# Redesigning a minibinder for a Chengkuizengella NUDIX hydrolase

The target is a NUDIX hydrolase from Chengkuizengella.

Target sequence: MRPIKNITKAAITLNDKILLTKNKDKDGDYFLLPSEPQKSGEQLRVTLKRGFTTKSGYEIDVHEMLYVKEYMAEYYDNPEWEKETHQVDYYFKCNFSKDEITNANKLNLDKNIYEWIDLEALDGVRVYPEDLENILKYGHS

Starting binder sequence: NLKGLSKKDQKEARRIMKQMKKIRAKIRKTAFLVTEAEDNGDKKKAAKYSKKLKKLRKKLERKYDRLLKVLAKQ

The two are predicted to dock like this:
Amino acid sequence: MRPIKNITKAAITLNDKILLTKNKDKDGDYFLLPSEPQKSGEQLRVTLKRGFTTKSGYEIDVHEMLYVKEYMAEYYDNPEWEKETHQVDYYFKCNFSKDEITNANKLNLDKNIYEWIDLEALDGVRVYPEDLENILKYGHS
Amino acid sequence: NLKGLSKKDQKEARRIMKQMKKIRAKIRKTAFLVTEAEDNGDKKKAAKYSKKLKKLRKKLERKYDRLLKVLAKQ
């Protein structure tokens, strides 16, 4: 029996842009929020901070929870291994820590993985979750 | 953030944080080197630095685990 999977998602903003990860499928480029699956024995905010810091080498501050999205097995086309899937995604507002933003325009993020997208341009790109813009505008802690 | 710890545990936490800061700097530098090697078409260097980056991330993960155990004593 598979446990409930808790996935943390970082909405990292700087200079009216949001940091996303770049991915490809048969339909072209699409963008996701940086994420980290919750580690046993860690609070959600600790998991997200650790996951991002470990991958990027840059520290973030994790602030209010913006949204929670739940995925149940009935929403998937039924491969046998997904029939018991239960996943909860937790979206947090994040910023780079003050020490990191002192040189904000010189952050050496891997451009093959990360891309800064203008917040005003989100409706023009394939991004998931599809309601990300609403989450950012109307999310409450 | 360390005030709930004994002086011994505060010293250990600060030591781990210092080590983590050095590893984070290496991660940032190594990620740049991967990108630079890829931009130059140098597949051997890109693969070499990618392996180093993976090892650095694992090392930082272990330091994080240890730090969190120390902080849990608060």

All structures and binding changes described here are computational predictions rather than measurements.

## Round 1: Arg24→Ala

Arg24, in the binder's first helix, lies against the target's Thr53 and Gly57, hydrogen-bonds to the Gly57 backbone and forms a salt bridge with target Glu100. With alanine in its place, the modelled interaction gets stronger, and the variant becomes the template.

Ala24 keeps only the packing against Gly57. Elsewhere, binder Ile27 picks up target Ser56, binder Arg57 pairs with target Asp110, and binder Leu60 replaces Arg57 against target Thr54. A small side chain may let the helices settle in a way that outweighs the lost polar bonds.

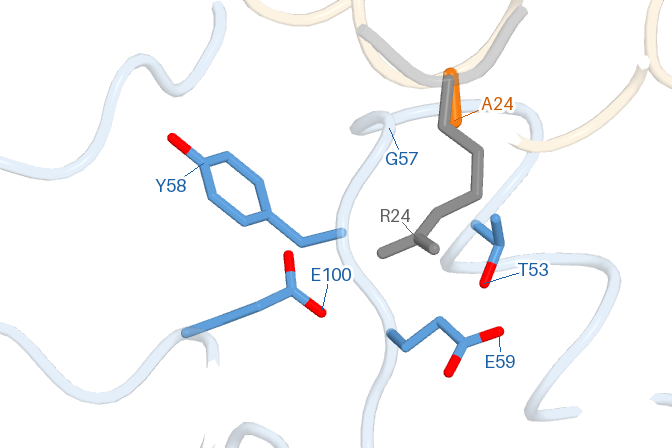
Arg24→Ala near target Thr53, Gly57 and Glu100, with the old side chain in gray, the new one in orange and target residues in blue. Here and below, any dashes link polar atoms that lie close in one sampled model; only those that persist from model to model count as bonds in the text.

## Round 2: Ala46→Tyr

Ala46 sits in the binder's second helix and has no consistent contact with the target. Tyrosine here sends computed binding down, so the template keeps alanine.

The new ring rests on target Asn112 and hydrogen-bonds to it, but binder Glu38 loses its own hydrogen bond to that residue. The tyrosine seems to displace an existing partner, an exchange that new packing between binder Glu61 and target Thr54 does not make up for.

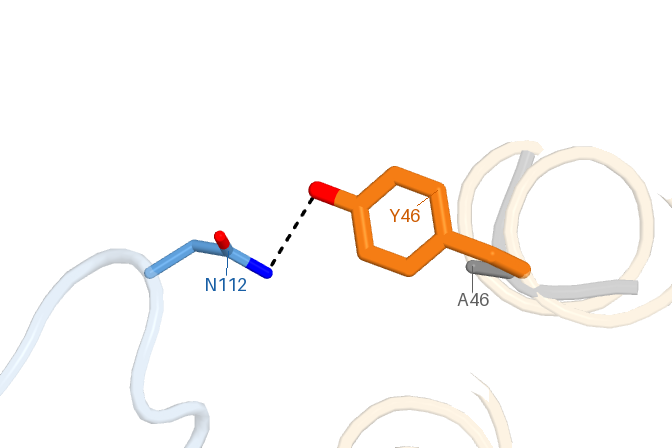
Ala46→Tyr beside target Asn112.

## Round 3: Arg57→Tyr

From the second helix, binder Arg57 leans on target Lys55, hydrogen-bonds to its backbone and makes a salt bridge with target Asp110. The modelled interaction gets much weaker with tyrosine, and the substitution is dropped.

The variant has no reliable predicted pose, so its contacts cannot be read. One possibility is that a broad, rigid ring does not fit where the flexible arginine runs between the target's helix and loop.

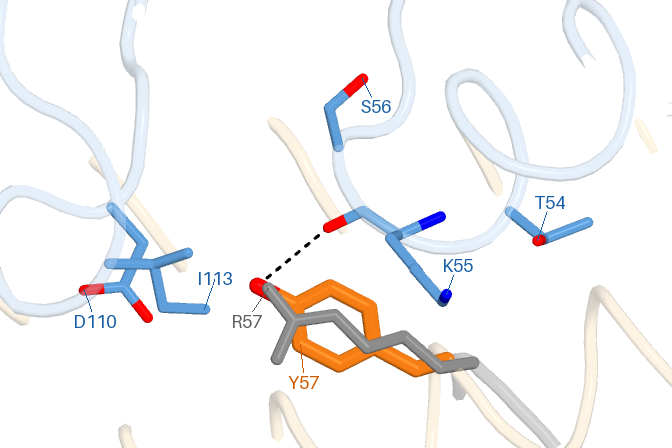
Arg57→Tyr with target Thr54, Lys55, Asp110 and Ile113.

## Round 4: Thr35→Asn

In the template, Thr35 of the binder's first helix simply packs against target Lys111. Changing it to asparagine makes computed binding go up sharply, and this design is the new template.

Asn35 retains that packing and adds hydrogen bonds to the backbone of target Leu109 and Lys111. One turn along the helix, binder Asp39 gains a salt bridge with Lys111. Asparagine's amide reaches farther than threonine's hydroxyl and can both donate and accept hydrogen bonds, which probably suits the exposed backbone of this loop.

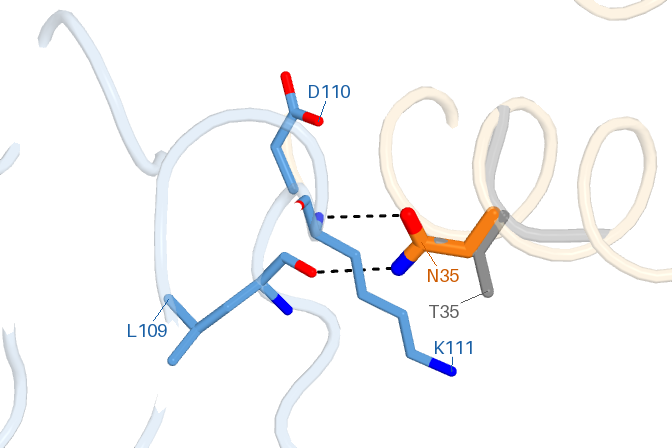
Thr35→Asn next to target Leu109, Asp110 and Lys111.

## Round 5: Glu61→Arg

Glu61, on the binder's second helix, forms a salt bridge with target Lys39. Reversing its charge with arginine makes the modelled interaction far weaker, and glutamate stays.

No dependable pose emerges. The likely problem is electrostatic: the substitution removes an ion pair and points a positive charge toward the target's Lys39 and nearby Arg50.

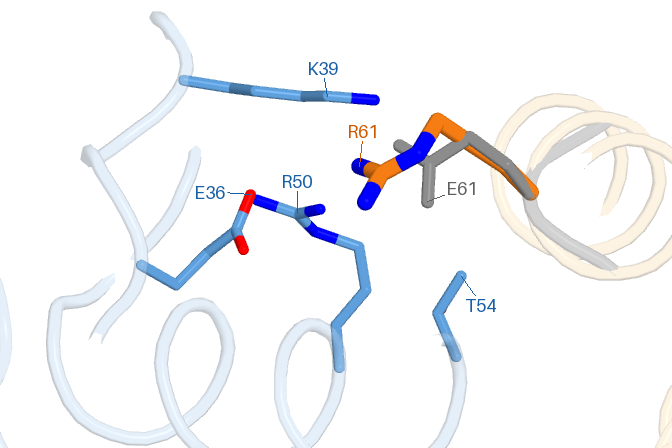
Glu61→Arg laid onto the template's pose, with target Glu36, Lys39, Arg50 and Thr54.

## Round 6: Tyr64→Phe

The ring of Tyr64, farther along the binder's second helix, rests against target Arg50. Computed binding is essentially unchanged with phenylalanine, so the template remains as it is.

Phe64 still lies on Arg50 and also touches target Thr53. The two side chains differ only by a hydroxyl, which suggests that this group contributes little here.

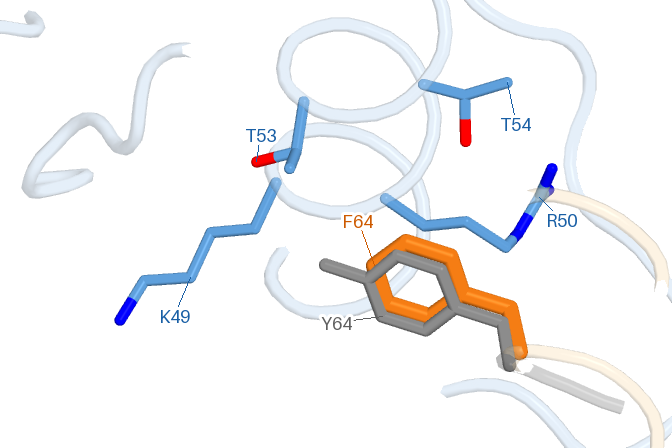
Tyr64→Phe with target Arg50, Thr53 and Thr54.

## Round 7: Asn1→Ser

Asn1 is at the binder's N-terminus, outside the helices, and makes no lasting contact with the target. Serine leaves the modelled interaction about where it was and is not adopted.

Ser1 does not engage the target either. Swapping small polar residues away from the interface would be expected to matter little.

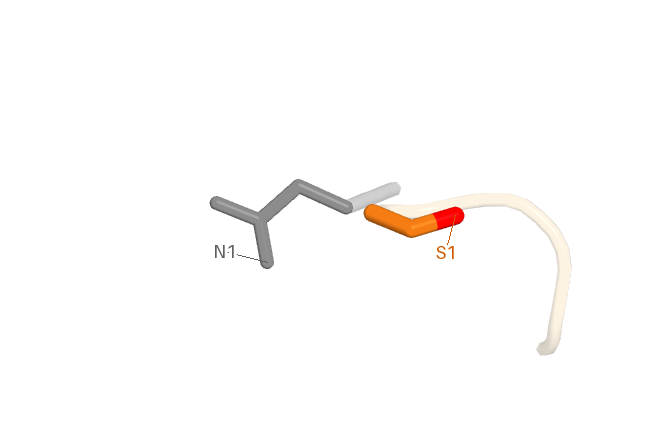
Asn1→Ser, with no target residue close enough to be drawn.

## Round 8: Arg28→Trp

Arg28 extends from the binder's first helix across the target's Gly57 and Tyr58, and hydrogen-bonds to the Gly57 backbone. With tryptophan, computed binding goes down steeply. The template keeps arginine.

The prediction cannot place this variant with confidence. Tryptophan offers plenty of surface, but it probably cannot reproduce the way a long, flexible arginine lies along the loop while bonding to a backbone carbonyl.

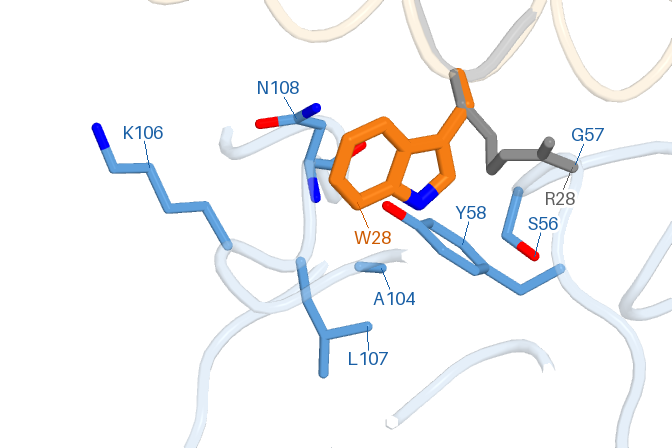
Arg28→Trp laid onto the template's pose, near target Gly57, Tyr58 and Asn108.

## Round 9: Ala24→Thr

The template's Ala24 touches only target Gly57. When threonine takes over, the modelled interaction gets weaker, so alanine is retained.

Thr24 contacts both Gly57 and target Thr53, while binder Leu60 loses its packing on Thr53. Binder Tyr64 gains packing and a hydrogen bond with target Glu42, to no net benefit. Both arginine and threonine reach Thr53 and both fare worse than alanine, hinting that extra bulk here disturbs how the helices sit.

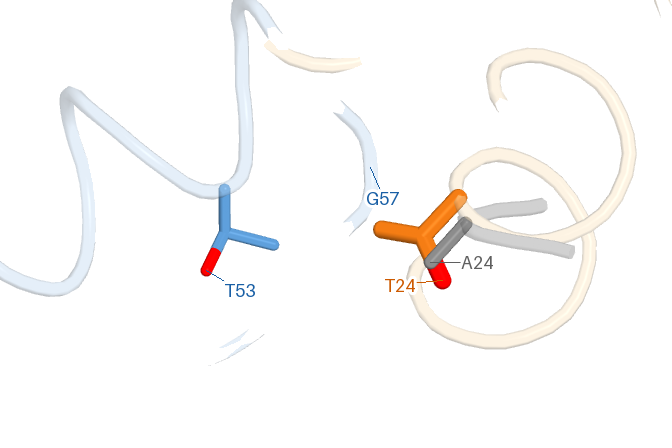
Ala24→Thr against target Thr53 and Gly57.

## Round 10: Arg57→Ala

Binder Arg57 still holds target Lys55 through packing and a backbone hydrogen bond, and pairs with target Asp110. Cutting it back to alanine leaves computed binding roughly level, and the template is unchanged.

Ala57 only grazes target Thr54. Binder Tyr64 now packs on Thr54 too, and binder Glu61 comes near the like-charged target Glu36. Despite its contacts, arginine apparently adds little overall. The trouble with tyrosine was therefore more likely the ring itself than the missing arginine.

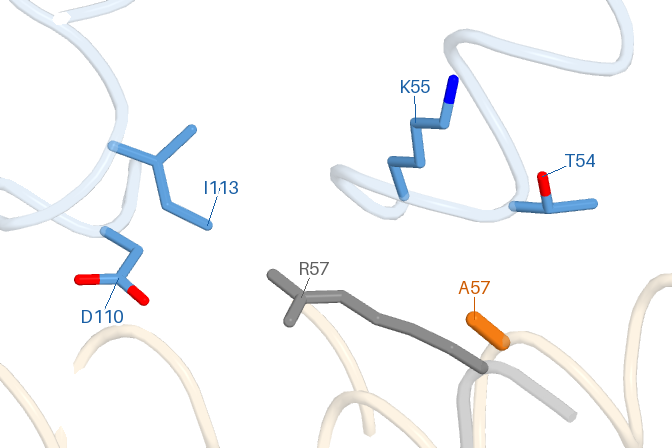
Arg57→Ala with target Thr54, Lys55 and Asp110.

## Round 11: Arg28→Glu

This substitution puts a negative charge in place of binder Arg28, which covers target Gly57 and Tyr58 and bonds to the Gly57 backbone. The modelled interaction becomes much weaker, and the variant is set aside.

The binder adopts a different pose, in which Glu28 pairs with target Arg45 and packs on target Met65 and Phe92. Glutamate cannot donate a hydrogen bond to a backbone carbonyl. Together with the tryptophan result, this suggests that arginine helps hold the original arrangement.

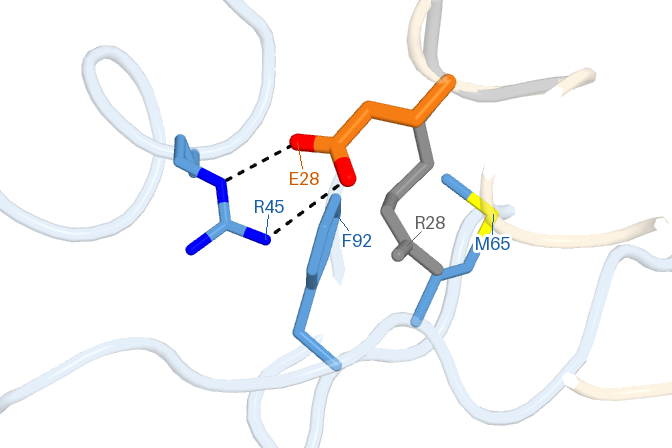
Arg28→Glu, with the old binder laid onto the new pose, near target Arg45, Met65 and Phe92.

## Round 12: Asn35→Asp

Binder Asn35 packs on target Lys111 and hydrogen-bonds to the backbone of both Leu109 and Lys111. Computed binding falls a long way with aspartate, so asparagine remains.

This variant yields no trustworthy pose. Aspartate has nearly the same shape as asparagine, which points to chemistry as the cause. It lacks the amide's hydrogen-bond donor and would bring a negative charge close to backbone carbonyls and target Asp110.

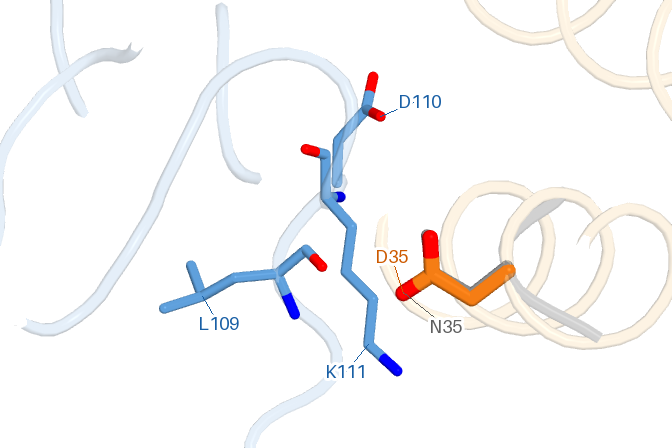
Asn35→Asp laid onto the template's pose, with target Leu109, Asp110 and Lys111.

## Round 13: Arg57→Lys

Lysine preserves the positive charge of binder Arg57, the residue that links the target's Lys55 backbone and Asp110. The modelled interaction gets weaker, and the template keeps arginine.

Lys57 packs on Lys55 but makes neither the hydrogen bond nor the salt bridge. Binder Glu61 again approaches target Glu36, and binder Tyr64 bonds to target Glu42. The lost bonds alone cannot explain the result, since alanine gives them up with no clear cost. Perhaps an unpaired positive charge beside target Lys55 is worse than no charge at all.

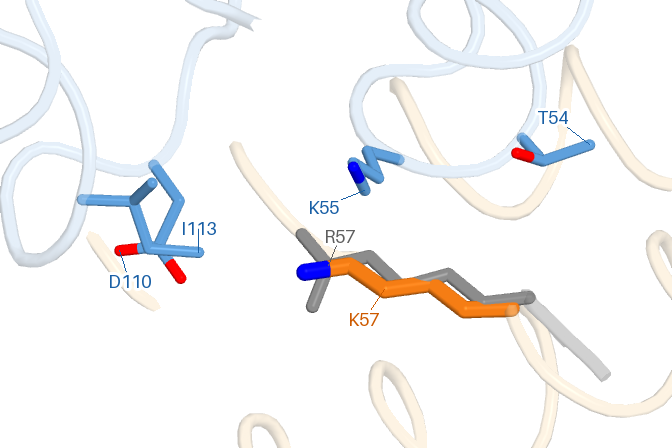
Arg57→Lys with target Thr54, Lys55 and Asp110.

## Round 14: Leu68→Ala

Leu68, toward the end of the binder's second helix, packs against target Glu42. With alanine, computed binding goes up, and the substitution joins the template.

Ala68 has no persistent target contact, and no new interactions appear elsewhere, so the contacts do not readily explain the gain. A bulky hydrophobic side chain may simply be a poor neighbour for a carboxylate that prefers water.

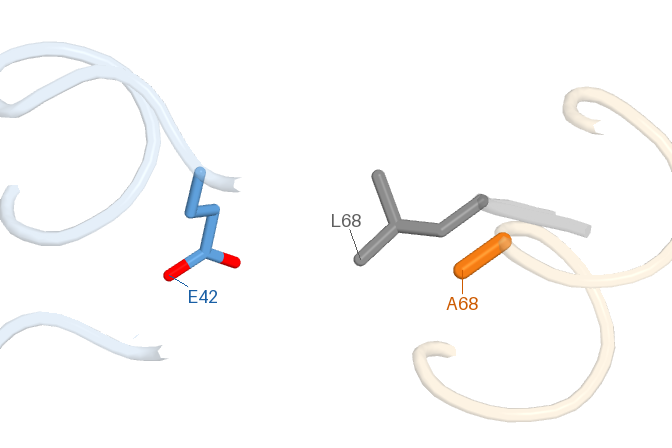
Leu68→Ala beside target Glu42.

## Round 15: Asn35→Thr

Binder Asn35, with its packing on target Lys111 and its bonds to the Leu109 and Lys111 backbone, is returned to the starting threonine. The modelled interaction gets weaker, and the template holds on to asparagine.

Thr35 keeps the packing but loses the hydrogen bonds. This mirrors round 4 and supports the idea that the amide's grip on the backbone is what matters.

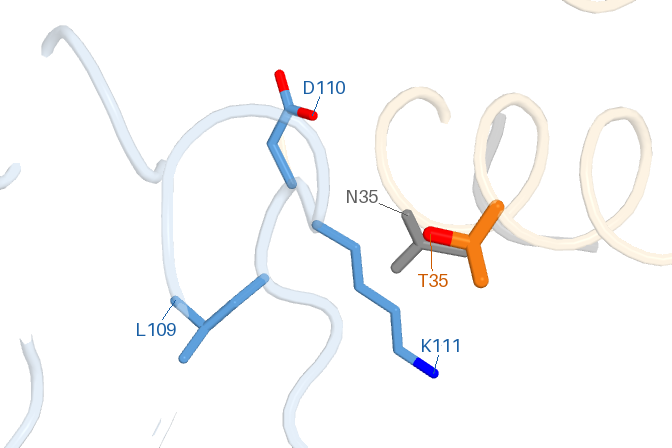
Asn35→Thr next to target Leu109, Asp110 and Lys111.

## Round 16: Ile27→Arg

Ile27, in the binder's first helix, sits against the target's Ser56 and Gly57, where a helix gives way to a loop. Arginine drives computed binding far down and is not carried forward.

The variant cannot be positioned reliably. A long, charged side chain probably fits poorly in a snug spot that isoleucine fills with a compact nonpolar surface.

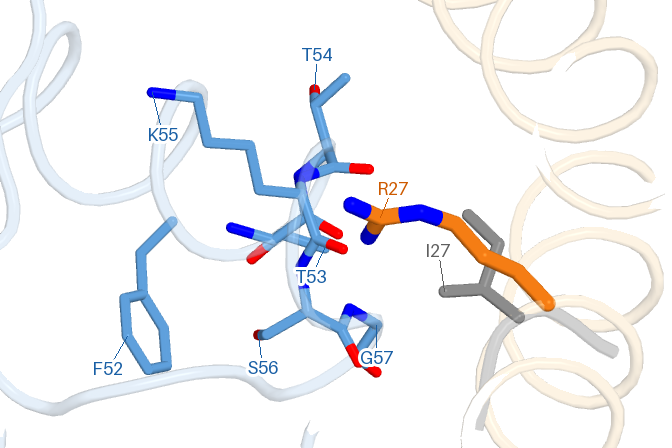
Ile27→Arg laid onto the template's pose, with target Thr53, Ser56 and Gly57.

## What this target wants from a binder

The best design carries Arg24→Ala, Thr35→Asn and Leu68→Ala. Its modelled interaction is much stronger than the starting design's, and its interface is confidently predicted.

Final binder sequence: NLKGLSKKDQKEARRIMKQMKKIAAKIRKTAFLVNEAEDNGDKKKAAKYSKKLKKLRKKLERKYDRLAKVLAKQ

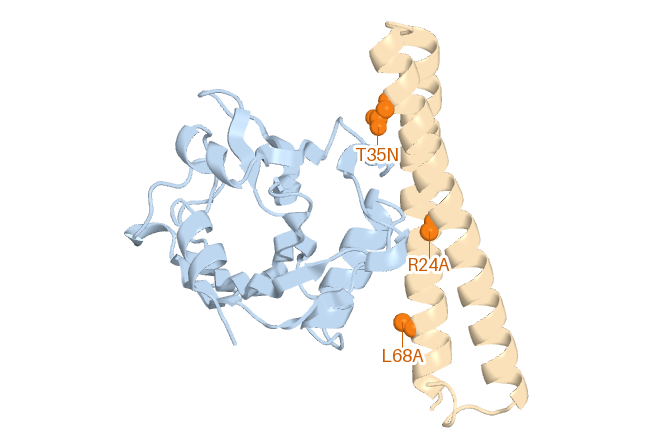
The final complex, with the target in pale blue, the binder in pale orange and side chains that differ from the start as orange spheres.

Around the target's Ser56, Gly57 and Tyr58, the predictions favor a small alanine at binder position 24, a compact hydrophobic residue at 27 and arginine at 28 to bond with the backbone. They disfavor extra bulk at 24, arginine at 27, and tryptophan or glutamate at 28.

Along the target loop from Asn108 to Asn112, they favor a neutral amide at binder position 35, where asparagine gives the largest predicted gain. Threonine does less well there, and aspartate far less. Binder Glu38 and Asp39 add polar contacts with target Asn112 and Lys111, and a tyrosine at 46 that competes for Asn112 is best avoided. Binder Ala31, Phe32 and Leu53 also pack on this loop, though their importance is untested.

On the binder's second helix, the predictions favor keeping Glu61, rather than a positive charge, opposite target Lys39 and Arg50. Binder Asp65 and Leu60, both untested, add a salt bridge to Lys39 and packing on target Thr53 and Thr54. Tyrosine and phenylalanine serve equally at 64, while position 57 accepts arginine or alanine but disfavors lysine and especially tyrosine. At 68, near target Glu42, alanine is preferred to leucine. Overall, the predictions favor well-matched backbone hydrogen bonds and charges, with small side chains where a larger one would add contact without improving the fit.